# Mutating a minibinder against SpoIIAA-like

The target is SpoIIAA-like, from Hymenobacter.

Target sequence: MSIPGSALADAPDPRRNLRLMDEEQPFFLHDEYGLPLLRYTYYPAEQLLHTQWYGNLTADSVIFGAQTTLVLAQQLGYAYLLNDTSQTTGDWSEAMAWLEYEWLPQAQEYGLRACAYVYTQNMDNQLMALDFLTHLEAYLPIKPFPDLEAARAWLLQQR

Starting binder sequence: MTKDQKRIEMAYLLSLIFMKFLKEKISFDELIKEVEEAMEKYKDALSEEEYEEMEEALEDLKETKGKPLKEVKKKAKEVFLDFLRILFS

In silico complex, binder last:
């Protein structure tokens, strides 16, 4: 069971940074006031990225967060997105065209296979968001959930 | 603090700095100064190549000085995303 010390330990571990975006040290993207906008936790064994949004969302903040999430798709190679808006308010309806026509094709190119959306009772655009997800089902498995555990279980079944 | 922890901390700080600029809470010159200070503070968590890549991206941003604000903000977003790509590589 011992791992020998290695004089040949020069090969980069492509998953080294993945361990640092775990539950003990997640990555936070901030708003202009220094408050969290997004919390990222990556589960490499499942290829699952949990994105938890915070605060009052706007189209601009959603686009910026989605652009950041796309960089992570390129670098981490996650296939399953647990998109958690359960603690948010606001209206990001004006981002929907950009998400469909700009973000989604790139996310799929980088390996996105399924998305679970955890919704909140307090989102101003919630009915429009659910309708938007129904539209996106033409491109990939995507499903809304009121509960994070159910969303995660469904995503893991898409493997 | 490990190098990996410093890289996450740097990403955290850069997120705040760039967001302040994008929401017009700091000036362009203040943005450049704060980014340069962050790069010096976390230099020991970056390889020489990574530091040089960040410097090149920052120079691209500096070249937008005096252009319309919309164009400057677009480049700032691109540079921030380049920084994240480096830090999470």
């Amino acid at each position: 069971m011992s791992i020998p010390g290695s004089a040949l330990a020069d090969a980069p571990d492509p998953r080294r940074n993945l361990r640092l975006m775990d539950e003990e040290q997640p990555f936070f993207l901030h708003d202009e006031y220094g408050l969290p906008l997004l919390r990222y936790t990556y589960y490499p064994a499942e290829q699952l990225l949990h994105t938890q949004w915070y605060g009052n969302l706007t189209a601009d903040s959603v686009i910026f967060g989605a652009q950041t999430t796309l960089v992570l798709a390129q670098q981490l190679g996650y296939a399953y997105l647990l998109n958690d808006t359960s603690q948010t308010t606001g209206d990001w309806s004006e981002a929907m065209a950009w998400l469909e026509y700009e973000w989604l094709p790139q996310a799929q190119e980088y390996g996105l296979r399924a998305c679970a959306y955890v919704y909140t009772q307090n989102m101003d655009n919630q009915l429009m968001a659910l309708d938007f997800l129904t539209h996106l089902e033409a491109y990939l498995p995507i499903k809304p959930f009121p509960d994070l555990e159910a969303a995660r279980a469904w995503l893991l079944q898409q493997r | 603090m490990t190098k990996d922890q410093k890289r996450i901390e740097m990403a955290y700080l850069l997120s705040l700095i760039f967001m302040k600029f994008l929401k017009e809470k700091i000036s362009f010159d203040e943005l450049i100064k704060e980014v340069e200070e962050a790069m010096e503070k976390y230099k020991d968590a970056l390889s020489e190549e990574e530091y040089e890549e960040m410097e090149e991206a920052l120079e691209d941003l500096k070249e937008t000085k005096g252009k319309p604000l919309k164009e400057v903000k677009k480049k700032a977003k691109e540079v921030f995303l380049d920084f994240l790509r480096i830090l999470f590589s």

All structures here are models, and every effect on binding is predicted rather than measured.

## Trial 1: position 81

Changing L to M at position 81, in the binder's helix 4, is predicted to weaken binding. The leucine rests against Q67, T68 and V71 on a target helix, whereas the methionine variant has no reliable modeled placement. A branched side chain may fit here better than a long, flexible one. The starting design remains the template, the best design so far and the basis for the next trial.

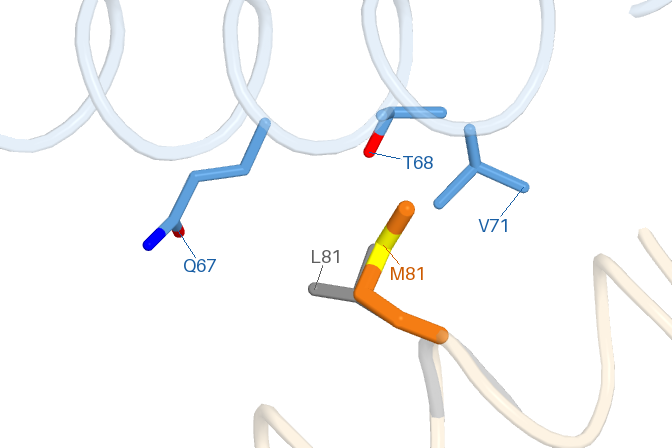
L to M at position 81, overlaid on the template's pose near Q67, T68 and V71, with the old side chain gray, the new one orange and target residues blue. Only one of the repeated predictions is pictured each time, with dashes for its possible hydrogen bonds; the description keeps to bonds found in a majority of the models.

## Trial 2: positions 16 and 77

With L to M at position 16 in helix 1 and K to V at position 77 in helix 4, predicted affinity rises. L16 only grazes the target's H30, D31 and G34, while M16 settles against E32 and G34. Position 77 stays peripheral, brushing target Q67 before and F64 and Q67 after.

Elsewhere, binder K20 meets target E32, and binder K23 forms a salt bridge with it. The binder's Q5 and I8 lose target Q25, and its L84 loses target F27. A closer fit around E32 may outweigh those losses, but neither mutation can be credited alone. Both enter the template.

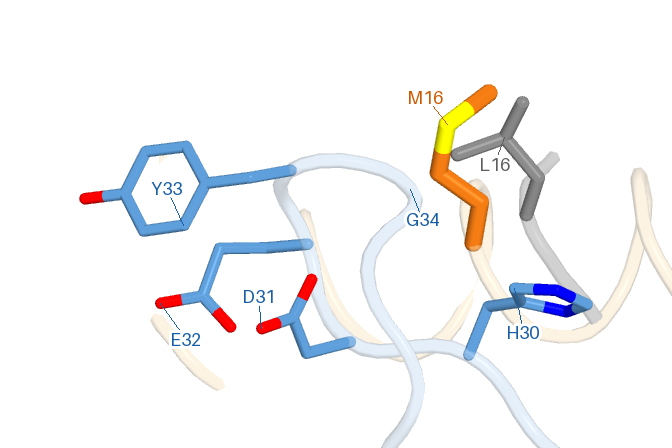
L to M at position 16, beside target residues H30 through G34.

## Trial 3: position 88

The design ranks better with F to M at position 88, near the end of helix 4. The phenylalanine contacts target M21, F27, L72 and Q75. Methionine keeps M21 and L72, and binder L84 regains target F27. A flexible hydrophobic side chain may let the helix sit more comfortably than a rigid ring does. M88 is carried forward.

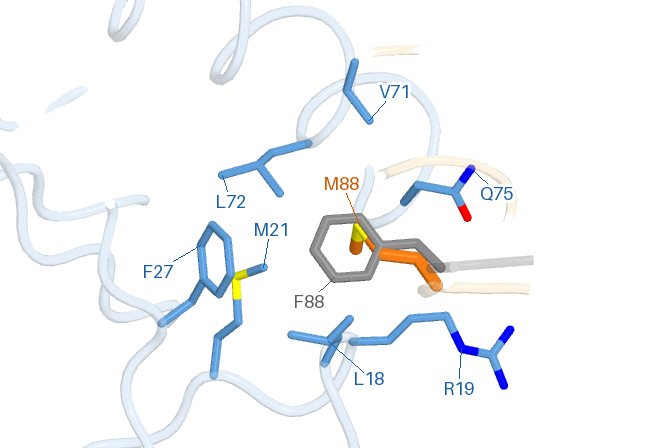
F to M at position 88, with target residues including M21, F27, L72 and Q75.

## Trial 4: position 15

Predicted affinity falls sharply with S to T at position 15, in helix 1. The serine lies against target L29 and hydrogen-bonds to the backbone of target H30. With threonine, the binder cannot be placed with confidence. Threonine also has a hydroxyl, so its extra methyl group is the likely problem, suggesting a tight space. S15 stays.

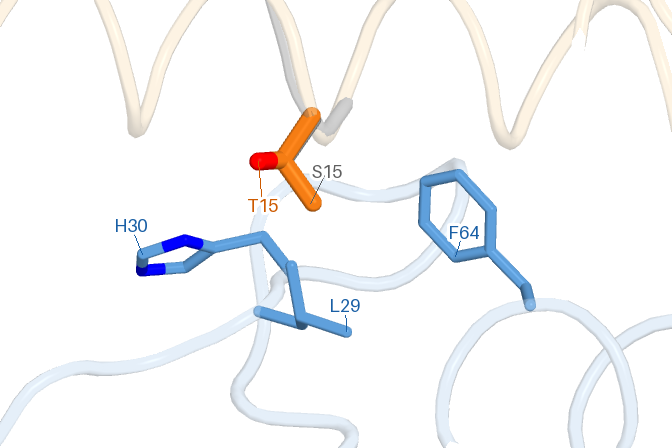
S to T at position 15, overlaid on the template's pose near target L29, H30 and F64.

## Trial 5: position 87

Swapping L to I at position 87 leaves predicted affinity about the same. Neither side chain makes a lasting contact with the target from this spot on helix 4, and the two are alike in size and hydrophobicity. The template keeps L87.

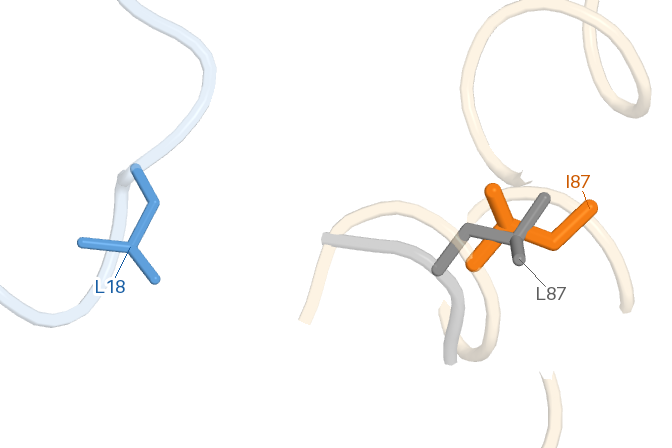
L to I at position 87, with target L18.

## Trial 6: positions 4 and 22

Together, D to S at position 4 and L to Y at position 22, both in helix 1, are predicted to weaken binding. D4 lightly touches target R16, while S4 has no consistent partner. L22 lies against target F64, whereas Y22 meets D60 instead. Losing a negative charge near arginine could matter, as could giving up a hydrophobic contact, and this trial cannot separate the two. Neither mutation is kept.

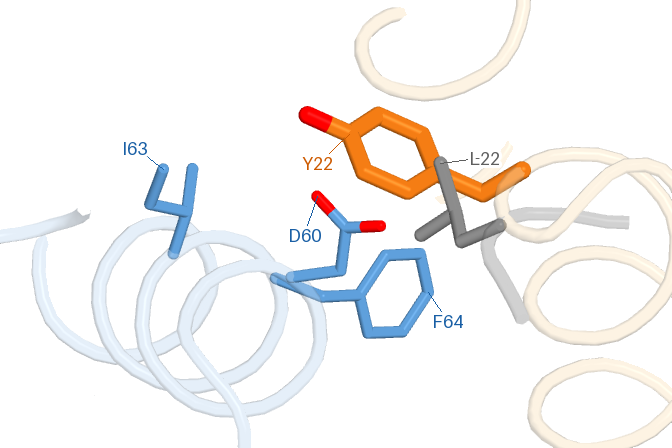
L to Y at position 22, with target D60, I63 and F64.

## Trial 7: position 16

With M to H at position 16, the design ranks far better. From helix 1, methionine simply leans on the target loop at E32 and G34. Histidine lies along E32, Y33 and G34 and hydrogen-bonds to the backbone of D31 and G34. Its ring nitrogens can donate or accept hydrogen bonds, which probably suits the loop's exposed backbone better than a hydrophobic chain does. H16 joins the template.

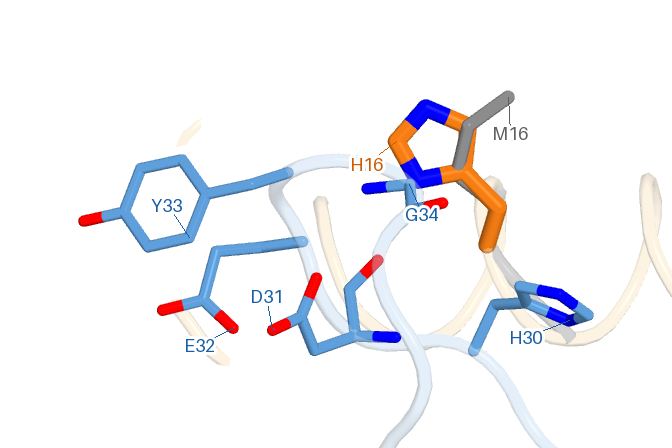
M to H at position 16, beside target residues H30 through G34.

## Trial 8: position 8

For I to L at position 8, early in helix 1, predicted affinity falls. The isoleucine touches target L18 in the template, while the leucine touches F27. Both pairings are hydrophobic, so the contacts do not explain the drop. I8 is retained.

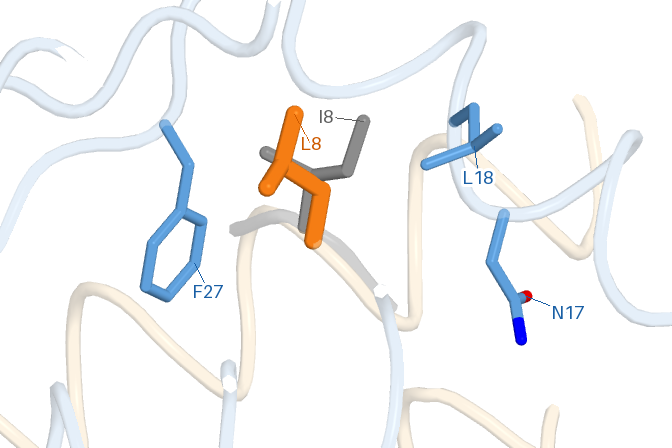
I to L at position 8, with target N17, L18 and F27.

## Trial 9: position 56

Shortening E to D at position 56 makes little difference to the ranking. This helix 3 position has no stable contact with the target in either form, and its negative charge is preserved. The template is unchanged.

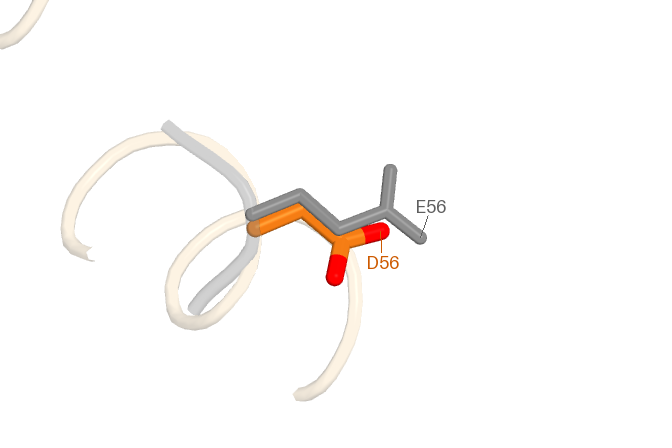
E to D at position 56, with no target residue close enough to show.

## Trial 10: position 15

Mutating S to D at position 15 is predicted to weaken binding greatly. In the current template, this helix 1 serine sits against target L29 and F64 and bonds to the H30 backbone. The aspartate variant yields no dependable pose. Like threonine, aspartate is larger than serine, and it would also bring a charge next to hydrophobic side chains. The mutation is dropped.

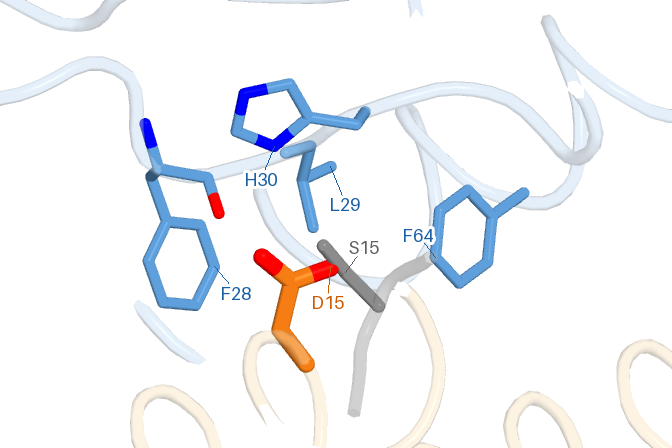
S to D at position 15, with target F28, L29, H30 and F64.

## Trial 11: position 12

Predicted affinity rises with Y to T at position 12, in helix 1. Tyrosine covers target F27, F28 and H30 and hydrogen-bonds to the backbone of P26 and F28. Threonine keeps the F28 backbone bond and the contacts with the F28 and H30 strand residues.

The rest of the interface shifts. Binder Q5, I8 and L84 gain target Q25, F27 and T68, respectively. Binder M19 and V77 lose target S61 and F64, and the salt bridge from binder K73 to target D60 disappears. A smaller side chain that can still bond to the strand may let helix 1 seat better. The template takes on T12.

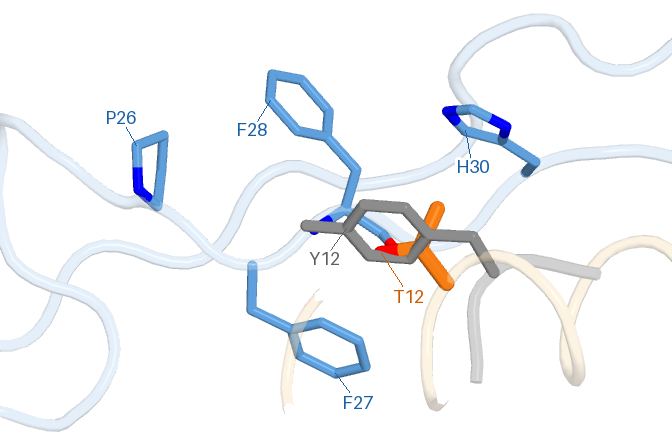
Y to T at position 12, with target P26, F27, F28 and H30.

## Trial 12: position 15

The variant with S to W at position 15 ranks far worse. Serine holds helix 1 against target L29 and the H30 backbone, while the tryptophan design has no trustworthy placement. A site that appears too tight for threonine is unlikely to hold a large double ring. Serine remains in the template.

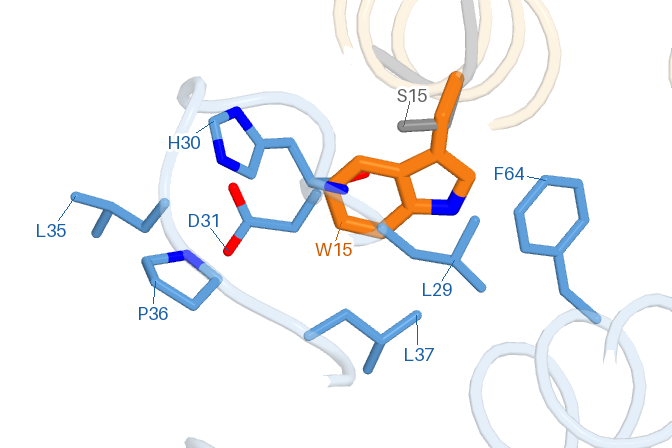
S to W at position 15, overlaid on the template's pose near target residues including L29, H30, L37 and F64.

## Trial 13: positions 80 and 85

Combining F to W at position 80 with R to L at position 85, both in helix 4, is predicted to weaken binding severely. In the template, F80 meets target F64, and R85 lies across target V71 and hydrogen-bonds to Q74. The variant's position on the target is uncertain. Tryptophan may crowd F64, and leucine's side chain cannot make the bond to Q74, but either or both could be responsible. Both are discarded.

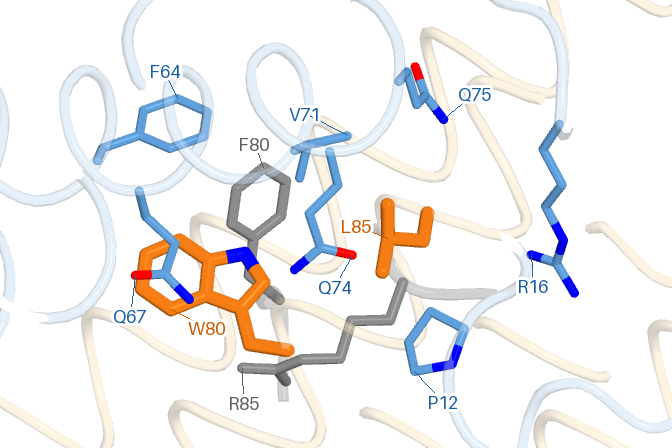
F to W at position 80 and R to L at position 85, with target residues including F64, V71 and Q74.

## Trial 14: position 25

Predicted affinity holds roughly steady after K to R at position 25, in the loop following helix 1. Lysine touches target E32. Arginine keeps that contact, extends to Y33 and hydrogen-bonds to it. The added bond brings no clear benefit, perhaps because it competes with water near a flexible loop. K25 stays.

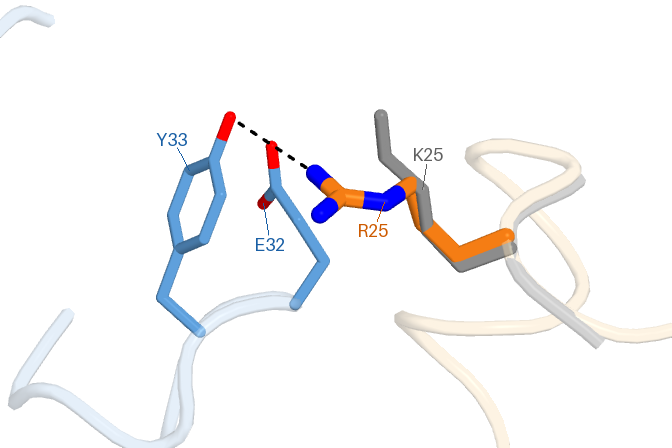
K to R at position 25, with target E32 and Y33.

## Trial 15: position 11

With A to Y at position 11, in helix 1, the design ranks worse. Alanine contacts just F27 on the target, while tyrosine reaches F27, F28, L29 and Y40 and hydrogen-bonds to Y40.

Binder H16 exchanges its backbone partner D31 for E32, and binder V77 and L81 gain target F64 and T68. However, binder T12 stops packing against target F28, and binder R85 loses its bond to target Q74. The rigid ring seems to make its new contacts at the expense of established ones. The template keeps A11.

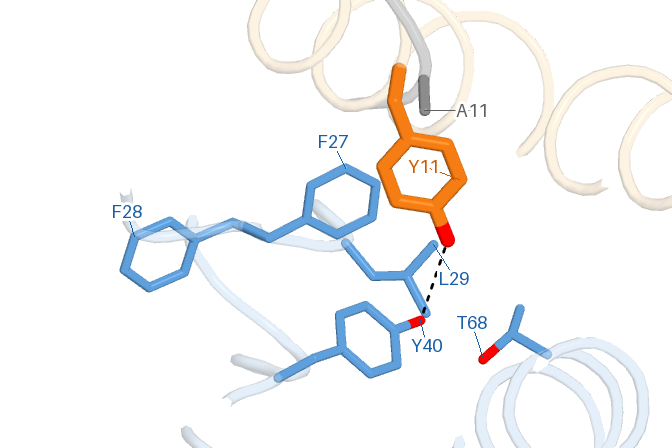
A to Y at position 11, with target F27, F28, L29, Y40 and T68.

## Trial 16: position 11

The ranking barely moves with A to M at position 11. Both side chains reach from helix 1 to target F27. Binder Q5 gains a backbone hydrogen bond with target Q25, I8 also meets Q25, and M88 gains target L76. Meanwhile, binder L84 loses target T68 and V71, and M88 loses F27. Flexible methionine appears easier to accommodate than tyrosine, with gains and losses roughly canceling. It is not adopted.

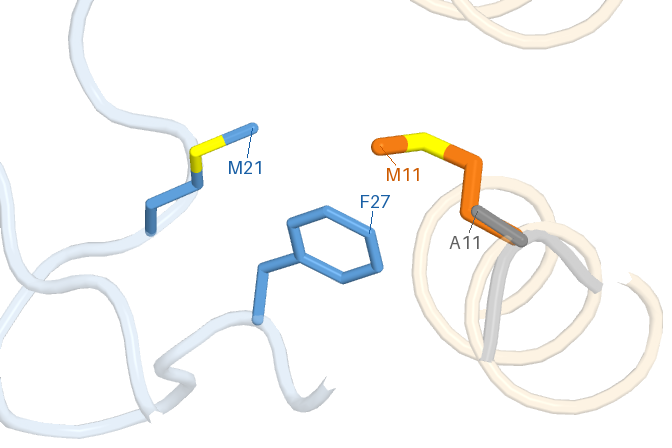
A to M at position 11, with target M21 and F27.

## Trial 17: position 20

Changing K to Q at position 20, in helix 1, has little effect on predicted affinity. Both residues rest against target E32, which suggests that this contact does not depend on a positive charge. The template retains K20.

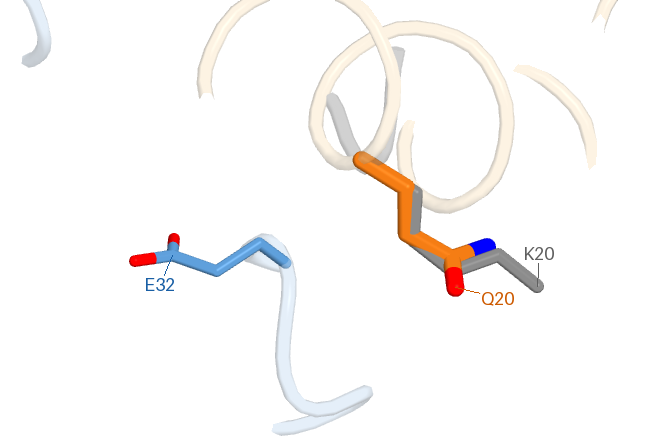
K to Q at position 20, with target E32.

## Trial 18: position 15

Predicted affinity falls steeply with S to L at position 15. The helix 1 serine contacts target L29 and bonds to the H30 backbone, whereas the leucine variant finds no convincing pose. Leucine might seem a good partner for L29, but it adds bulk and removes the hydroxyl. Every replacement tried here is larger than serine, making crowding the simplest shared explanation. S15 is kept.

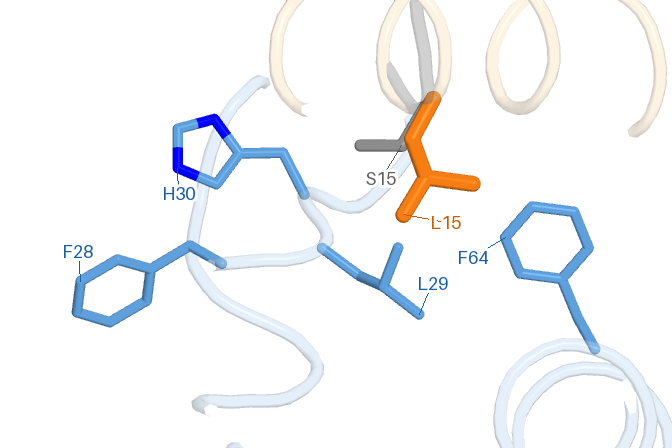
S to L at position 15, overlaid on the template's pose near target F28, L29, H30 and F64.

## The final design

The best design is the template from trial 11. It differs from the start by Y to T at position 12, L to H at position 16, K to V at position 77 and F to M at position 88. It ranks far better than the start, and its interface is modeled with confidence.

Final binder sequence: MTKDQKRIEMATLLSHIFMKFLKEKISFDELIKEVEEAMEKYKDALSEEEYEEMEEALEDLKETKGKPLKEVKKKAVEVFLDFLRILMS

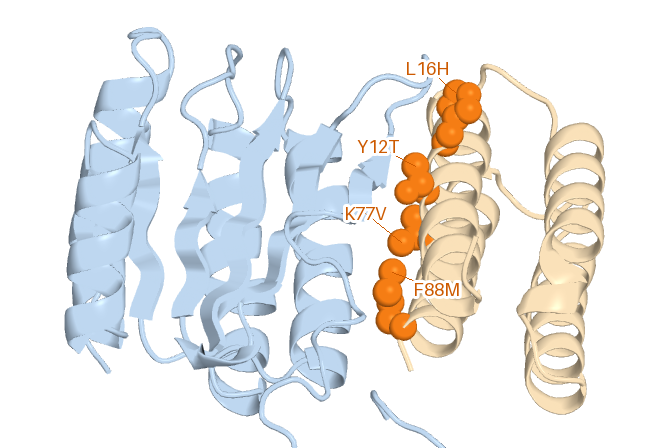
The final complex, with the target pale blue, the binder pale orange and the side chains that differ from the start as orange spheres.

## What this target wants from a binder

The predictions favor a helix 1 that hydrogen-bonds to the target's backbone from F28 through G34. Position 12 does well with a small hydroxyl-bearing residue, threonine, bonding to F28. Position 15 needs serine, among the residues tried, bonding to H30. Position 16 prefers histidine, whose polar ring engages D31 and G34.

Hydrophobic contacts surround these bonds. Binder I8 and A11 meet target F27, while binder M19, L22 and F80 gather around target F64. Along helix 4, L81 and L84 cover the target's Q67, T68 and V71, and R85 bonds to Q74. Leucine is favored over methionine at position 81, but methionine is favored over phenylalanine at position 88, beside target M21.

The predictions argue against enlarging position 15, placing tyrosine at 11 or using leucine at 8. They also disfavor the paired mutations tried at 4 and 22 and at 80 and 85, with individual effects unresolved. Conservative swaps at 20, 25, 56 and 87 change little. Overall, the models reward side chains that fit the available space and bond to the target's backbone more than those that simply reach more residues.